Engineer: A leucine on one helix of the target, the regulatory protein RecX from Fretibacterium, faces a cluster of hydrophobic side chains on a 67-residue helical minibinder.

The target sequence is: MKMTESLSMDQQRERFFSFLLNHPNTVAGARDRLRRKGLDEDAAEALVKEALEMALLDDALYAQLFAEGHDSWGKKRIALELRRRGVSAEDAETALADVDEGPRAKALADSWARSGLEERKVLARLYRRGFSSATVGALSRGERDVSW

The starting binder is: MTEIERKIEELRIAQKLFKEANKAANNPERKKEILEELEKLYDEMKEQGSPAYKTVEFIIERIKKLQ

Predicted starting complex, target first:
Amino acid sequence: MKMTESLSMDQQRERFFSFLLNHPNTVAGARDRLRRKGLDEDAAEALVKEALEMALLDDALYAQLFAEGHDSWGKKRIALELRRRGVSAEDAETALADVDEGPRAKALADSWARSGLEERKVLARLYRRGFSSATVGALSRGERDVSW
Amino acid sequence: MTEIERKIEELRIAQKLFKEANKAANNPERKKEILEELEKLYDEMKEQGSPAYKTVEFIIERIKKLQ
């Protein structure tokens, strides 16, 4: 592994910031990456602090983009994954506050029903995608226009 | 437009220009165009009080070292 090469702190900083520009990341993920690269805790925290001051790391922004990009998941699934990535409950709750599960669930149900999947299996898939019982129940009761 | 929506757009533009600059390392004319766009973005961010201007400054410095 080339990690045995000695890099100056300026080179480590340049590599880290370039990485973040190409691979959006959470604060926790970025911190873990620096530690896996061999930086001690003080050096890693200094770089993380600078990235935060530059708005190059922003967990609230990350959570918003994540919730928007995973538009085929329900809120429960998105929240679980954000937590796994180290996003705070507050940032996750804020990002999910404007997510409407209904249209997402309807789009999936329409697509699966058109491909011949029976209603029981459609609803089961929606539960596995993290949609709430209220959302899935509304589709089952015909409150959204899905042809079973 | 919310502050979050503006930050998303700023980040997306900065990431795009950084990627384009890396692709254009051997194209001085395209590199100049990208630097001009980044300078505009820097000015807009500073005027709005966005700390992301520091990220754009880093990108500008990085691009000037290409080649």
């Amino acid at each position: 592994m080339k990690m045995t090469e000695s890099l100056s702190m300026d080179q480590q900083r340049e590599r880290f910031f370039s990485f973040l520009l190409n691979h959006p990341n959470t604060v926790a993920g970025a911190r873990d990456r620096l530690r896996r690269k061999g930086l001690d805790e003080d050096a890693a925290e200094a770089l993380v602090k600078e990235a935060l001051e530059m708005a190059l790391l922003d967990d609230a922004l990350y959570a918003q983009l994540f919730a928007e990009g995973h538009d085929s998941w329900g809120k429960k699934r998105i929240a679980l994954e954000l937590r796994r990535r180290g996003v705070s409950a507050e940032d996750a709750e804020t990002a999910l506050a404007d997510v409407d599960e209904g249209p997402r669930a309807k789009a999936l149900a329409d697509s699966w029903a058109r491909s011949g999947l029976e209603e029981r299996k459609v609803l089961a898939r929606l539960y596995r995608r993290g949609f709430s019982s209220a959302t899935v129940g509304a589709l089952s009761r015909g409150e959204r226009d899905v042809s079973w | 437009m919310t502050e979050i929506e503006r930050k998303i757009e700023e980040l997306r533009i900065a990431q795009k220009l950084f990627k384009e600059a890396n692709k254009a390392a051997n194209n001085p004319e395209r590199k100049k165009e990208i630097l001009e766009e980044l300078e505009k973005l820097y000015d807009e961010m500073k005027e709005q009080g966005s700390p992301a201007y520091k990220t754009v400054e880093f990108i500008i410095e990085r691009i000037k070292k290409l080649q």

How do the two meet?

Analyst: Every structure here is computed, as is every effect on binding, and nothing is measured. That leucine is the target's L21, contacted by the binder's F18, F58 and I59. From the binder's first helix, I4 and I8 lie against the target's Q64, L61 and L65, while K7 pairs with its D58. From the third, K54 and T55 meet the target's M54, and R62 pairs with its E14. Each step replaces a binder residue in the parent, the best design so far.

Engineer: Start with P51I. This third-helix proline grazes the target's E53, M54 and A55.

Analyst: The predicted effect is strongly negative, and no reliable bound arrangement emerges. Proline's ring restricts the backbone, so it may shape the start of this helix in a way isoleucine cannot.

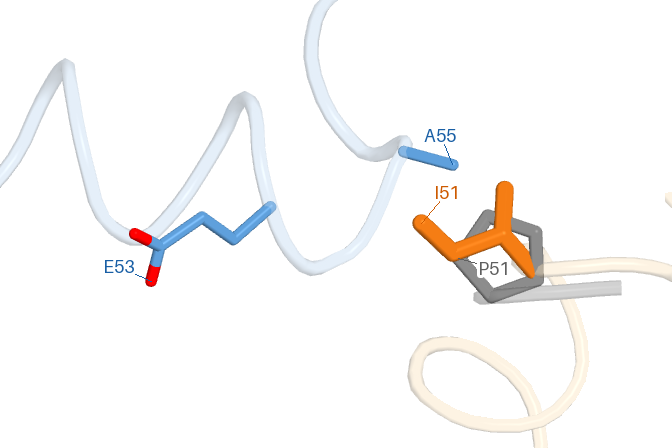
P51I is shown near the target's E53 and A55, with the old side chain gray, the new one orange and target residues blue. The close-ups each come from a single predicted structure, whose polar contacts are dashed; the description keeps to bonds found in a majority of the models.

Engineer: What about L11M, in the first helix? The leucine just brushes the target's L61.

Analyst: Here the predicted effect is positive, and M11 joins the parent. The methionine has no consistent contact with the target, so contacts do not explain the gain. Its flexible, unbranched chain may simply fit more easily.

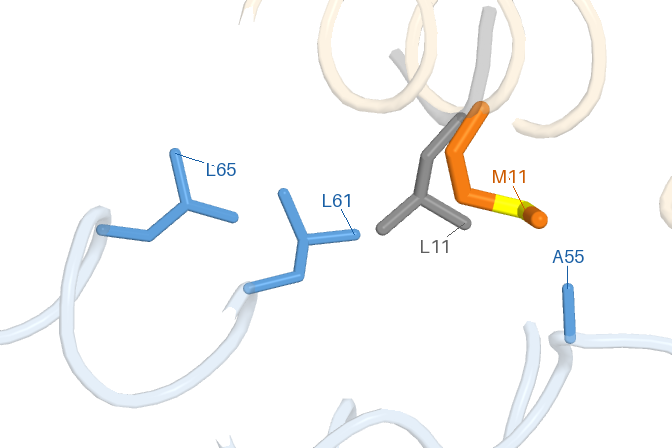
L11M is shown with the target's A55, L61 and L65.

Engineer: How does F18L fare? That first-helix ring rests against the target's L21.

Analyst: It has a large negative predicted effect. Leucine hardly reaches L21. It is still hydrophobic, so the likely loss is the ring's reach and broad surface.

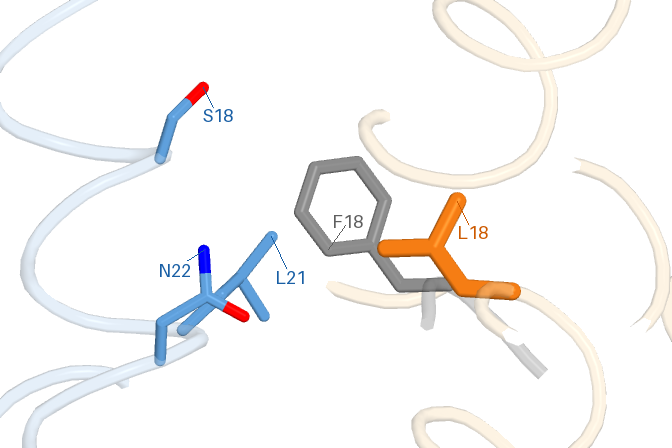
F18L appears beside the target's S18, L21 and N22.

Engineer: I59 also presses on the target's L21, from the third helix. What does I59M do?

Analyst: The prediction is sharply negative, with no dependable placement of the binder. Isoleucine's compact, branched shape probably supports the packing around L21 better than a mobile methionine.

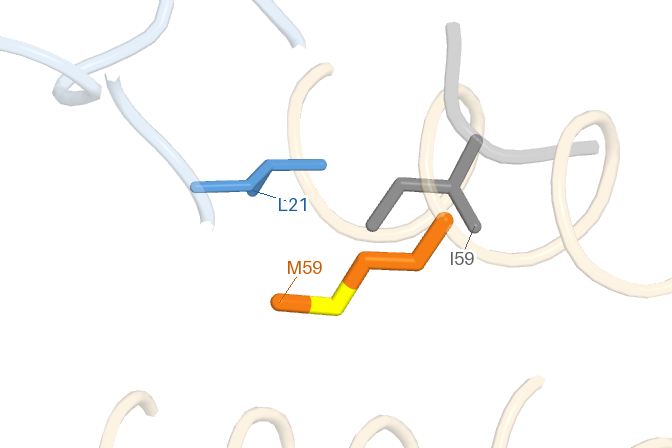
I59M is drawn with the target's L21.

Engineer: Take F58L. This third-helix phenylalanine lies against the target's E14, F17 and L21.

Analyst: The predicted effect is negative by a wide margin. The binder docks differently, with its L58 against the target's L65 and E68. Presumably the smaller side chain cannot fill the ring's place well enough to hold the original arrangement.

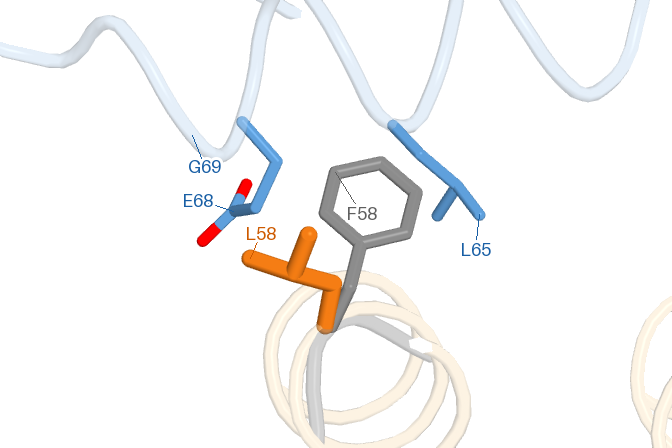
F58L is shown with the target's L65, E68 and G69, with the old binder superimposed on the new pose.

Engineer: And T55W? The threonine, on the same helix, makes a hydrogen bond to the backbone of the target's M54.

Analyst: Its computed effect is heavily negative, and the binder's position becomes uncertain. Tryptophan removes the hydroxyl and adds a bulky double ring where the chains sit close. Either could be responsible.

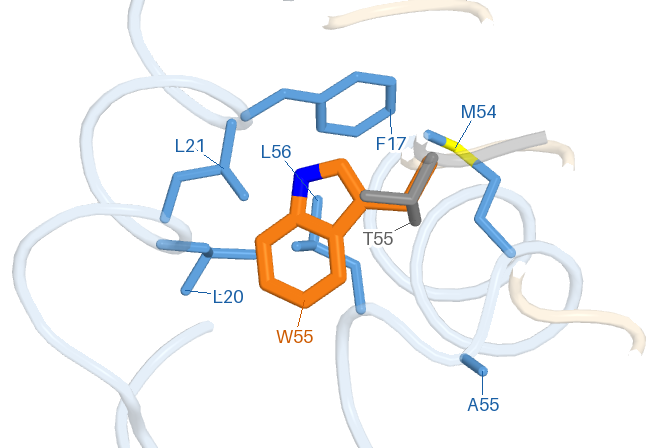
T55W is overlaid on the parent's pose, among the target's F17, L20, L21, M54, A55 and L56.

Engineer: Back in the first helix, I8 packs against the target's L61 and L65. What happens with I8A?

Analyst: The predicted effect is positive, so the parent now carries A8 along with M11. Alanine touches both leucines only lightly. A smaller side chain may let the helix settle more comfortably, although the contacts alone do not show that.

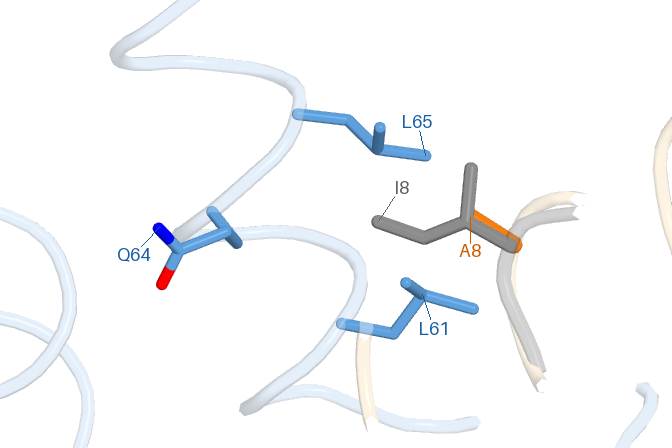
I8A is shown facing the target's L61, Q64 and L65.

Engineer: What of K19F? This first-helix lysine makes glancing contact with the target's N22.

Analyst: The predicted effect is neutral, and the parent stays. The new ring finds no lasting partner, which suggests that the position lies at the edge of the site. Elsewhere, the binder's Q15 gains a hydrogen bond to the backbone of the target's L21, without a net benefit.

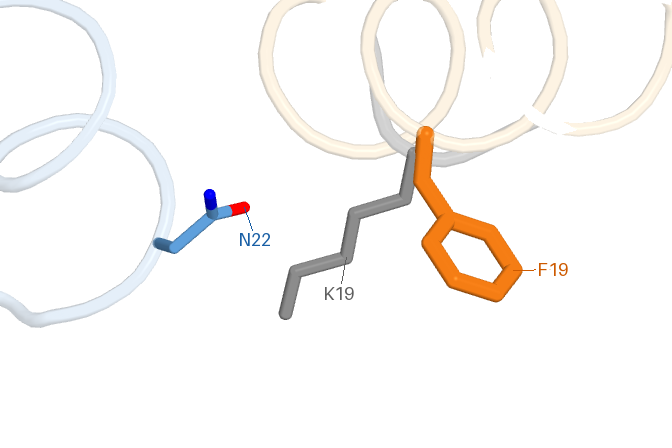
K19F is drawn near the target's N22.

Engineer: Suppose F58L is made in this newer parent, where the ring still meets the target's E14, F17 and L21.

Analyst: Again the predicted effect is strongly negative. This time no trustworthy docking appears. Having A8 does not seem to make up for the lost aromatic surface.

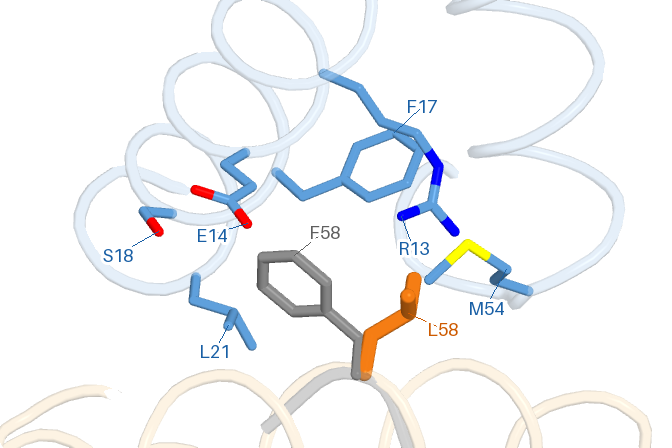
F58L is overlaid on the parent's pose, with the target's R13, E14, F17, S18, L21 and M54.

Engineer: Consider A52H. The alanine, early in the third helix, skims the target's M54 and A55.

Analyst: A large negative effect is predicted. The histidine packs against the target's A55, D58 and L61 and hydrogen-bonds to D58, while the binder's R12 gains a salt bridge to the target's E68. But the binder's K7 loses its bridge to D58, its Q15 leaves the target's L21, and its F18 leaves S18. Its E5 also comes near the target's D98, a like charge. The ring seems to gain its contacts by disturbing more useful ones.

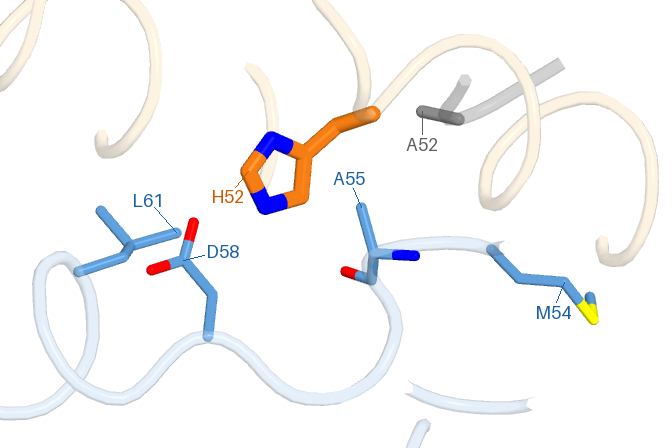
A52H is shown among the target's M54, A55, D58 and L61.

Engineer: How about A52M, replacing that same alanine beside the target's M54 and A55?

Analyst: That is essentially neutral in the prediction, so A52 remains. Methionine rests on the target's A55, and the binder's M11 picks up the target's L56. A larger residue can evidently fit, which suggests that histidine's trouble is its rigid ring or its polarity.

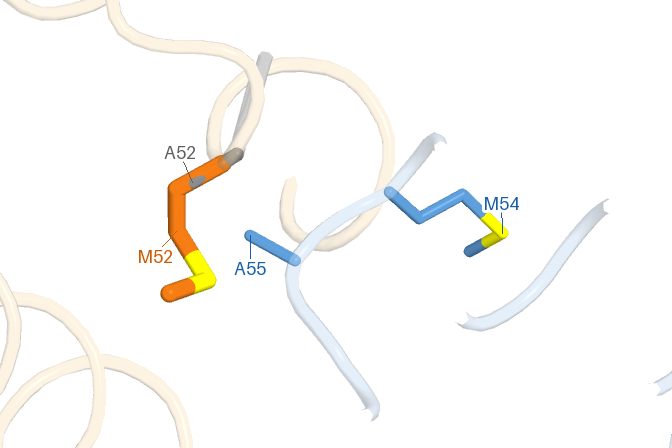
A52M appears with the target's M54 and A55.

Engineer: And K19Y, at the lysine that grazes the target's N22?

Analyst: The predicted effect is negligible, and lysine stays. Tyrosine has no persistent target contact, though the binder's R62 adds packing against the target's E14. Like phenylalanine, it appears to have little to grip here.

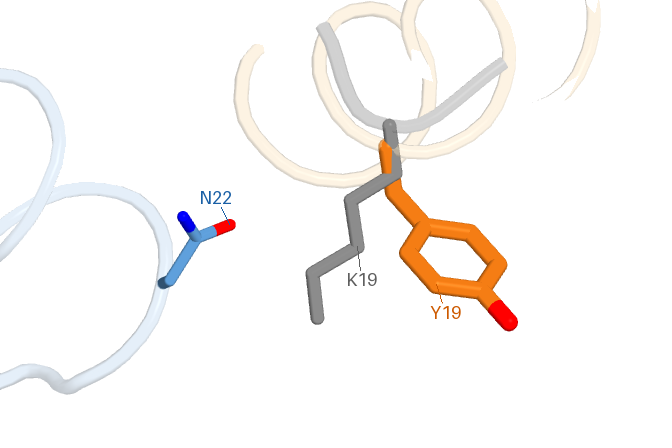
K19Y is shown beside the target's N22.

Engineer: What does F58T do to the position that covers the target's E14, F17 and L21?

Analyst: The computed effect is severely negative, leaving no convincing bound arrangement. Threonine is short and partly polar. Together with the leucine results, this suggests a need for a large hydrophobic face.

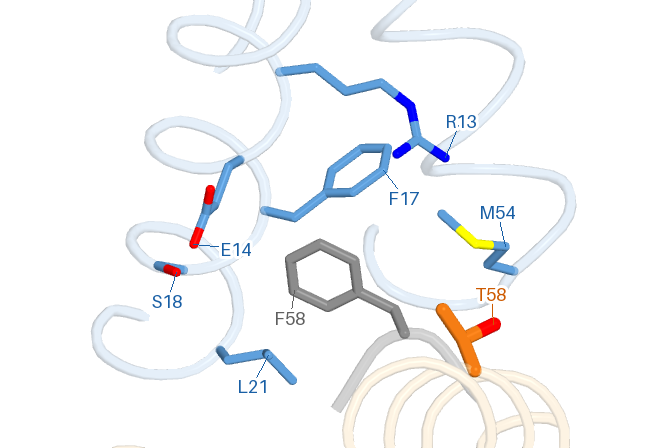
F58T is drawn with the target's R13, E14, F17, S18, L21 and M54.

Engineer: What about P51I with M11 and A8 in place? The proline still lightly touches the target's E53, M54 and A55.

Analyst: The predicted effect remains strongly negative. Isoleucine does pack on the target's A55 here, so the new contact does not explain the loss. Proline's influence on the backbone is still a plausible reason.

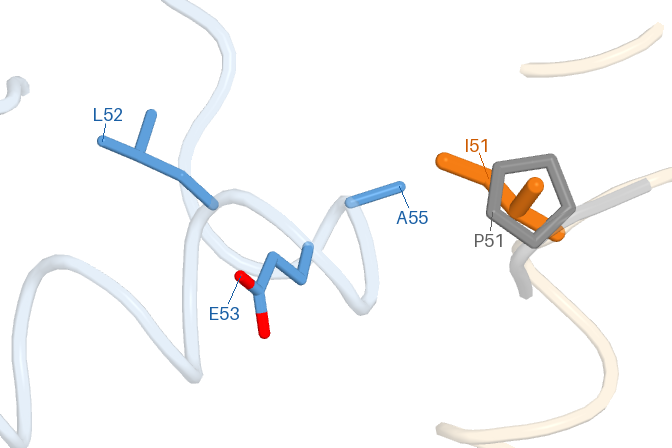
P51I is shown with the target's L52, E53 and A55.

Engineer: Then K7V, where the first-helix lysine forms a salt bridge with the target's D58?

Analyst: For that replacement, the prediction turns steeply negative. Valine cannot pair with the aspartate and only brushes the target's A55. The binder's F18 also loses the target's S18, while its M11 and R62 gain packing on the target's L56 and E14. Those additions apparently cannot substitute for the charge pair.

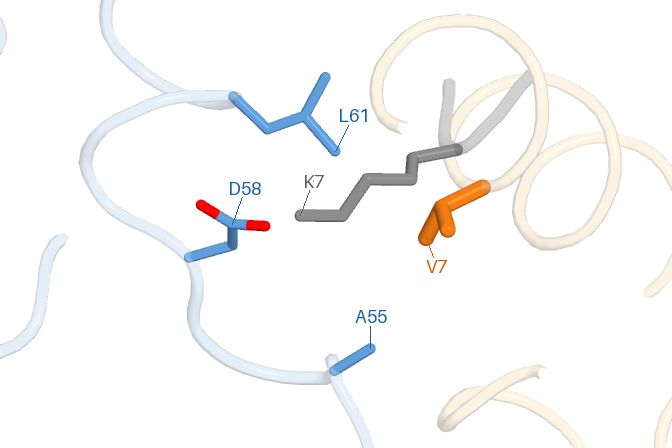
K7V appears near the target's A55, D58 and L61.

Engineer: And A8S? The alanine sits in light contact with the target's L61 and L65.

Analyst: The predicted effect is about nil, so alanine is kept. Serine touches the same leucines just as lightly, and the binder's R62 gains packing on the target's E14. Small size seems to matter more here than polarity.

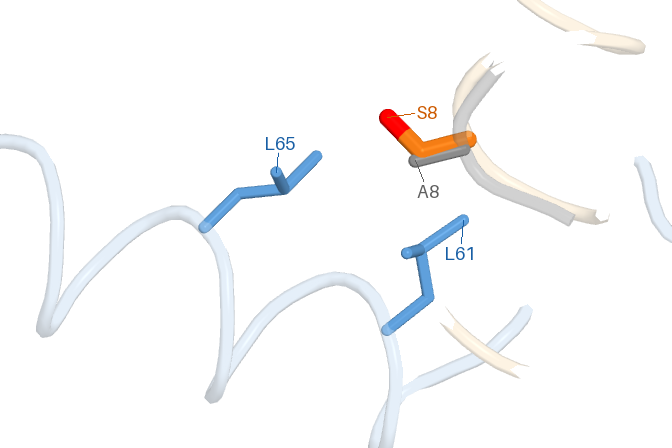
A8S is shown opposite the target's L61 and L65.

Engineer: Which design comes out best overall?

Analyst: The one carrying L11M and I8A, with a confidently modelled interface and a large positive predicted effect relative to the start.

Its sequence is: MTEIERKAEEMRIAQKLFKEANKAANNPERKKEILEELEKLYDEMKEQGSPAYKTVEFIIERIKKLQ

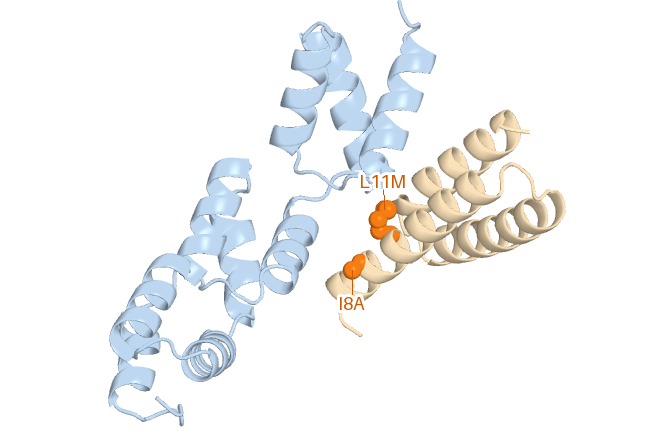
The whole final complex is shown with the target pale blue, the binder pale orange and the side chains that differ from the start as orange spheres.

Engineer: So what does this target want from a binder?

Analyst: The predictions favor a closely fitted hydrophobic cluster around the target's L21: aromatic rings at binder positions 18 and 58, and a branched isoleucine at 59. They also favor lysine at 7, opposite the target's D58, a small hydrogen-bonding threonine at 55, against the backbone of its M54, and proline at 51.

In the final model, the binder's R62 and K65 pair with the target's E14, Q15 rests on its L21, K54 on its M54, and I4 on its A60, L61 and Q64. No replacement tests those positions.

Facing the target's L61 and L65, the predictions prefer a small residue at binder position 8, with methionine nearby at 11. Aromatic rings at 19 and methionine at 52 bring no expected gain. The changes they argue against are shrinking the rings at 18 or 58, putting methionine at 59, removing the charge at 7, trading the proline for isoleucine, and placing tryptophan at 55 or histidine at 52.